# Minibinder design against a Bacteroidales SMI1/KNR4 family protein

The binder covers a patch of helix, loop and strand on an SMI1/KNR4 family protein from Bacteroidales. Aromatic side chains lie among acidic ones here, alongside asparagines and exposed backbone groups. The binder is a helical miniprotein of 66 residues.

Target sequence (possibly one domain of the protein): MLSQKVLDLLKNEPKLLPENQAKYKEILDRNGIKKDSDFYVFMSEYGGDMDGSLGYMINVPEDLSNTDNSVTYSLRQNEGIPDEYISLLDFGYEDYLLYNLVDDSVVFLPDGNIECLNNKTLSKKWDNFNSFLEDFLG

Starting binder: MPDYKNLTPEELKEVMRELEKEVDEKAARGETVELPFEDLRDLRRLAYRFTDQEAIALLRKVRRKR

Every structure and binding label here comes from computation, not experiment. All mutations are in the binder, and each variant is built on and compared with the reference, the best design up to that point.

## 1. Y48M

Variant Y48M is classified as affinity-enhancing in the prediction and becomes the reference. On the binder's second helix, Tyr48 packs against target Ser74, Asn78, Glu79 and Phe91, and hydrogen-bonds to Glu79 and Tyr96. Methionine gives up those bonds, keeps the packing and a backbone hydrogen bond to Asn78, and reaches target Leu75.

Nearby, binder Arg44 gains a hydrogen bond to target Tyr96, while binder Arg45 trades packing on target Asn69 for a salt bridge with Asp90. A slimmer, flexible side chain may let its neighbours settle more favorably.

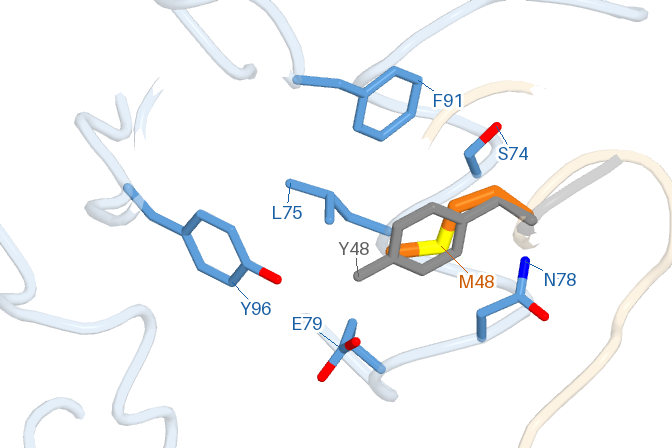
Y48M beside target Ser74, Leu75, Asn78, Glu79, Phe91 and Tyr96, with the old side chain gray, the new one orange and target residues blue. Here and below, any dashes link polar atoms that lie close in one sampled model; the discussion ignores those that don't recur across predictions.

## 2. R45H

Under R45H, predicted binding is far worse. Arg45, on the second helix, hydrogen-bonds to the backbone of target Asn69, forms a salt bridge with Asp90 and packs on Phe91. Histidine is shorter and mostly neutral, so it may struggle to replace these contacts in this design, but the variant has no reliable pose to inspect.

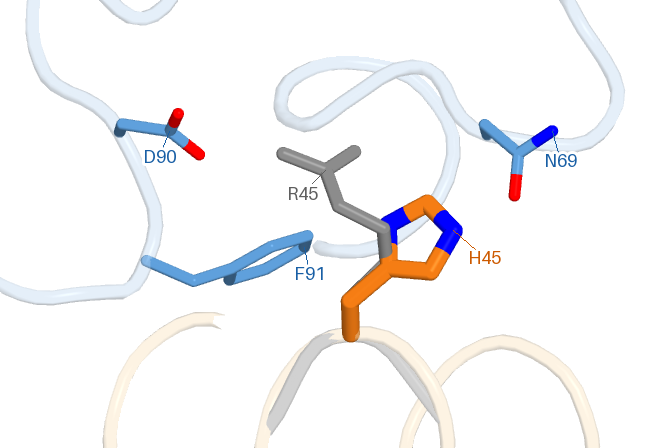
R45H laid onto the reference pose, near target Asn69, Asp90 and Phe91.

## 3. R44I

The computed annotation for R44I is strongly affinity-reducing. From the second helix, Arg44 hydrogen-bonds to the backbone of target Phe91 and Tyr93 and to Tyr96, and also packs on Phe91. Isoleucine's side chain cannot donate hydrogen bonds, which probably explains why no convincing complex emerges.

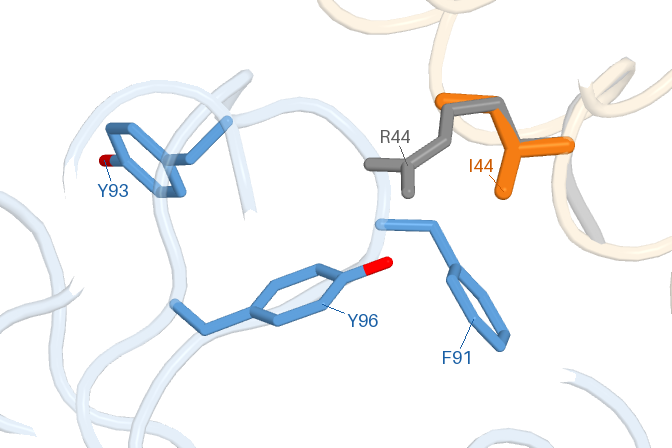
R44I superimposed on the reference pose, with target Phe91, Tyr93 and Tyr96.

## 4. T51K

The predicted binding outlook for T51K is positive, and the reference now carries it along with Y48M. Thr51 sits in the loop after the binder's second helix and only grazes target Gln77 and Asn78, as does lysine. Elsewhere, binder Arg45 regains its packing on target Asn69. Extra positive charge may suit this acidic surface, but the direct contacts do not explain the gain.

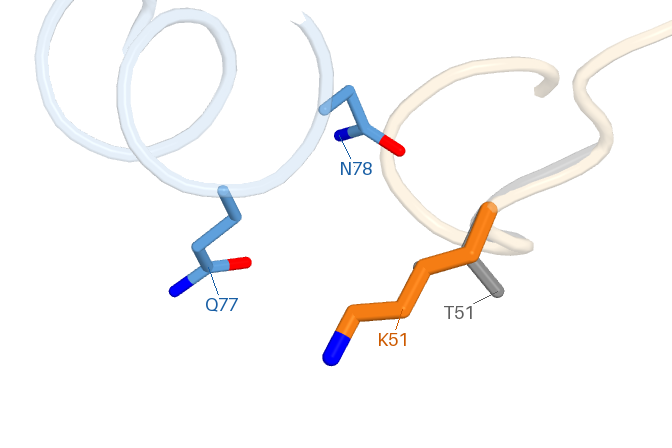
T51K next to target Gln77 and Asn78.

## 5. F37L

Once F37L is made, the binder is expected to grip the target far more loosely than the reference does. Phe37, on the second helix, lies against target Gly92 and Tyr93. The leucine variant cannot be placed with confidence. Glycine leaves the backbone exposed, and a flat ring plausibly covers it better than a branched aliphatic group.

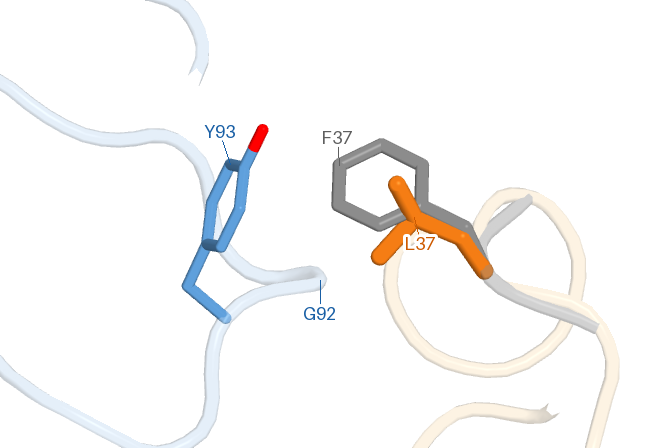
F37L set onto the reference pose, beside target Gly92 and Tyr93.

## 6. R63N

Variant R63N is classified as affinity-reducing in the model. In the binder's C-terminal loop, Arg63 packs on target Glu94 and forms a salt bridge with Asp111. The short, neutral asparagine loses that bridge and only brushes Glu94. Binder Arg64 also loses its packing on target Tyr93 and Glu94 and its salt bridge to Glu94, suggesting that Arg63 helps hold the tail in place.

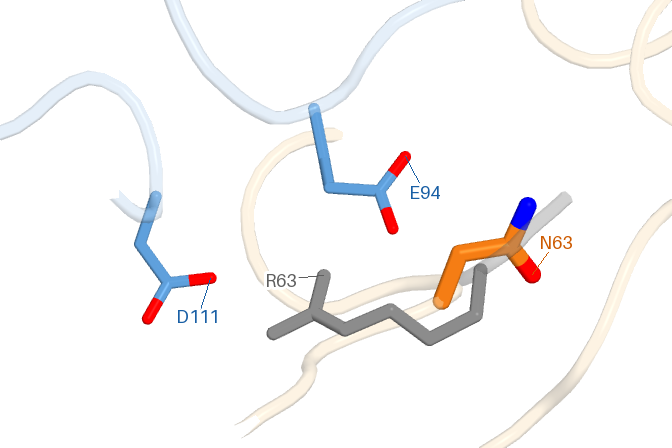
R63N with target Glu94 and Asp111.

## 7. R44I

Under R44I, now in the presence of Lys51, modelled binding is far worse, with no dependable pose. In this reference, Arg44 packs on target Phe91 and hydrogen-bonds to the Phe91 and Tyr93 backbone, but has no bond to Tyr96. The backbone bonds therefore look like the more important thing that isoleucine lacks.

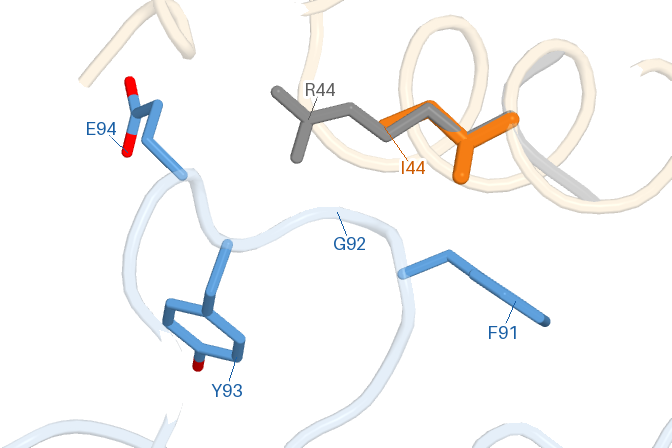
R44I laid onto the reference pose, near target Phe91, Gly92, Tyr93 and Glu94.

## 8. R60E

R60E is annotated as strongly affinity-reducing in the prediction. Arg60, on the binder's third helix, forms a salt bridge with target Glu79 and a hydrogen bond to Tyr96. Glutamate reverses the charge facing Glu79, and repulsion is a likely reason that the variant finds no trustworthy placement.

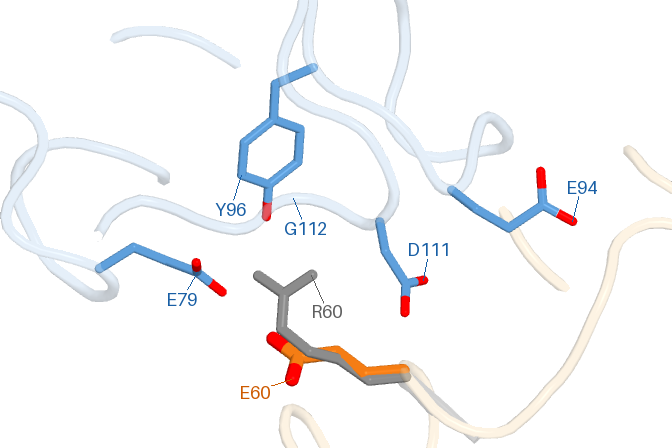
R60E superimposed on the reference pose, among target Glu79, Glu94, Tyr96, Asp111 and Gly112.

## 9. R63Y

For R63Y, the computed binding outlook is strongly negative, and the bound arrangement is uncertain. Tyrosine has the bulk to pack on target Glu94 as Arg63 does, but cannot form the salt bridge with Asp111. Together with the asparagine result, this suggests that the position needs positive charge as well as reach.

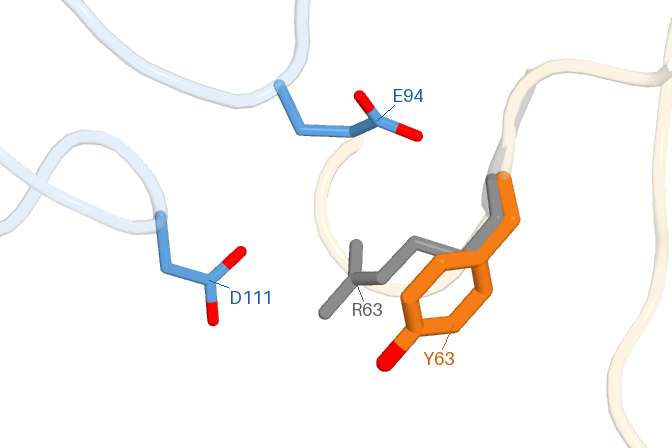
R63Y set onto the reference pose, beside target Glu94 and Asp111.

## 10. R64I

With R64I, the binder is predicted to hold the target far more loosely than the reference does. Arg64, in the C-terminal loop, packs on target Tyr93 and Glu94, and binds Glu94 through a backbone hydrogen bond and a salt bridge. Isoleucine retains the backbone bond and the packing on Glu94, but loses the bridge and the Tyr93 contact. Binder Arg66 picks up a salt bridge with Glu94, which apparently does not compensate.

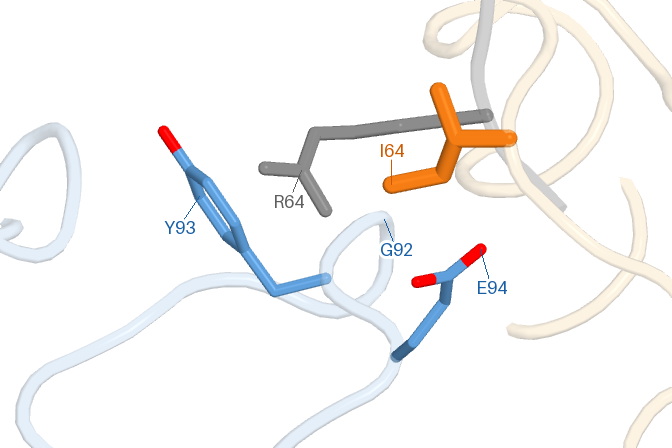
R64I near target Gly92, Tyr93 and Glu94.

## 11. R45H

Variant R45H, made on the reference with Met48 and Lys51, is classified as affinity-enhancing in the prediction and is carried forward. Arg45 packs on target Asn69 and Phe91 and forms a salt bridge with Asp90. Histidine keeps the packing, replaces the bridge with a hydrogen bond, and also hydrogen-bonds to the side chain and backbone of Asn69. Binder Met48 loses contact with target Leu75.

The compact polar ring seems to fit this site well. Yet the same mutation fares far worse in variant 2, which differs only in having Thr51. The contacts do not explain this dependence on background.

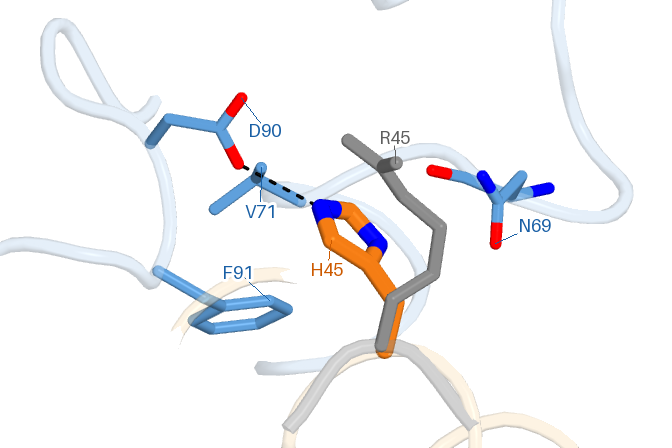
R45H with target Asn69, Val71, Asp90 and Phe91.

## 12. H45V

Under H45V, computed binding is far worse. Valine is short and nonpolar, so it cannot reproduce the hydrogen bonds from His45 to target Asn69 and Asp90. Leaving those groups without a partner may be why the model offers no credible complex.

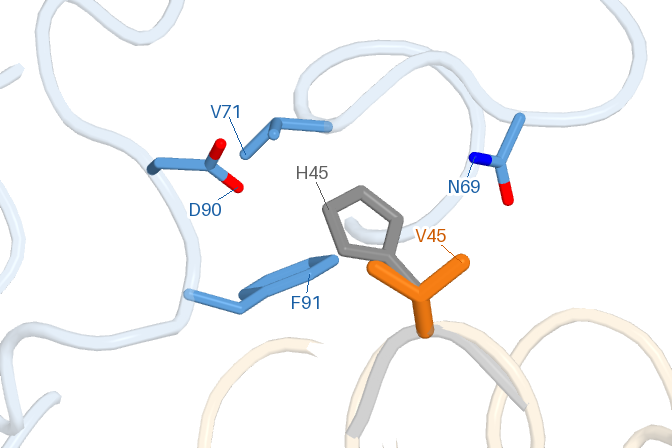
H45V laid onto the reference pose, near target Asn69, Val71, Asp90 and Phe91.

## 13. Q53N

The predicted annotation for Q53N is strongly affinity-reducing, with no well-defined pose. Gln53, on the third helix, hydrogen-bonds to target Asn78. Asparagine has the same amide on a chain one carbon shorter, so it may fall short of that partner, although the penalty is large for so small a change.

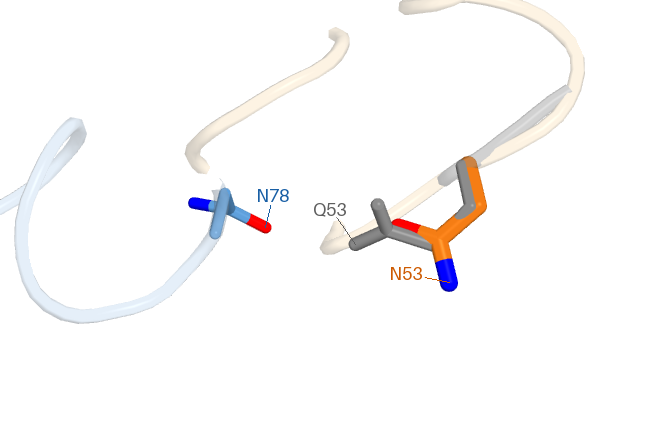
Q53N superimposed on the reference pose, next to target Asn78.

## 14. R44I

The modelled outlook for R44I alongside His45 is strongly negative, and the complex is again unresolved. Arg44 here packs on target Phe91 and hydrogen-bonds to Tyr96 and the Phe91 and Tyr93 backbone. The same result in three backgrounds suggests that a hydrophobic side chain cannot stand in for this polar anchor.

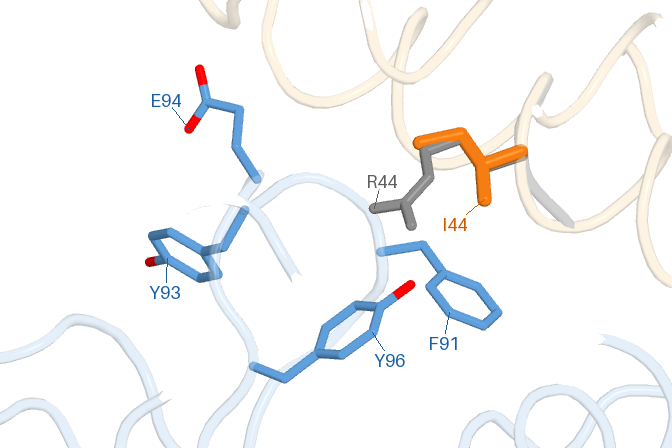
R44I set onto the reference pose, with target Phe91, Tyr93, Glu94 and Tyr96.

## 15. M48Y

Once M48Y restores the original residue, the expected grip is far looser than that of the reference. Tyrosine keeps the contacts of Met48, adds packing on target Leu75 and recovers hydrogen bonds to Glu79 and Tyr96. However, binder Arg41 loses its packing on target Phe91, and binder Arg60 loses a hydrogen bond to the target Asp111 backbone. As variant 1 also suggests, the ring's local bonds may come at the expense of the surrounding fit.

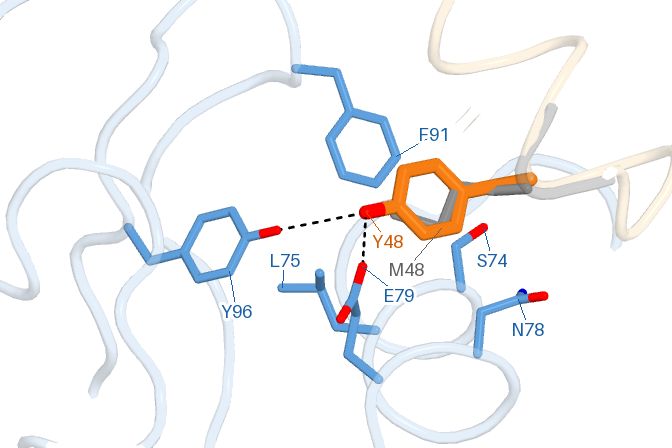
M48Y among target Ser74, Leu75, Asn78, Glu79, Phe91 and Tyr96.

## 16. F37N

Variant F37N is classified as strongly affinity-reducing in the model and yields no reliable placement. A small polar amide replaces the ring that covers target Gly92 and Tyr93. With leucine also faring poorly, the site appears to prefer a broad aromatic face.

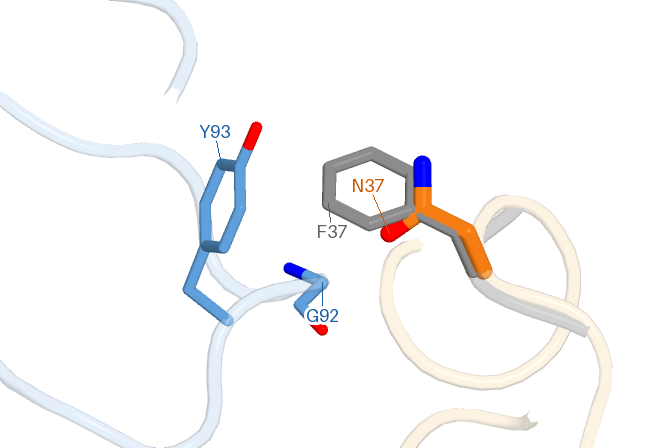
F37N laid onto the reference pose, beside target Gly92 and Tyr93.

## What the target wants from a binder

The best design is variant 11, which combines Y48M, T51K and R45H. Its predicted binding is far better than that of the starting binder, and its interface is modelled with confidence.

Final binder: MPDYKNLTPEELKEVMRELEKEVDEKAARGETVELPFEDLRDLRHLAMRFKDQEAIALLRKVRRKR

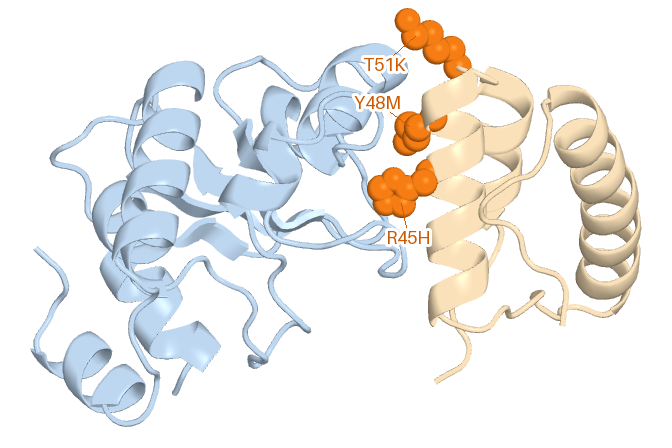
The final complex, with the target pale blue, the binder pale orange and side chains that differ from the start as orange spheres.

On the binder's second helix, the predictions favor aromatic Phe37 over target Gly92 and Tyr93, Arg44 donating hydrogen bonds to the target backbone, and flexible Met48 against target Asn78, Glu79 and Phe91. Position 45 suits a polar side chain that engages target Asn69 and Asp90. Histidine is preferred there only with Lys51, which itself makes little contact.

Further along, they favor the reach of Gln53 toward target Asn78, and arginines at binder positions 60, 63 and 64 facing target Glu79, Asp111 and Glu94, respectively. Binder Arg41 and Ile56 add packing but are untested.

The predictions argue against shortening these polar side chains to asparagine, replacing them with hydrophobic ones, placing an acid opposite target Glu79, removing the ring at binder position 37, or returning tyrosine to position 48.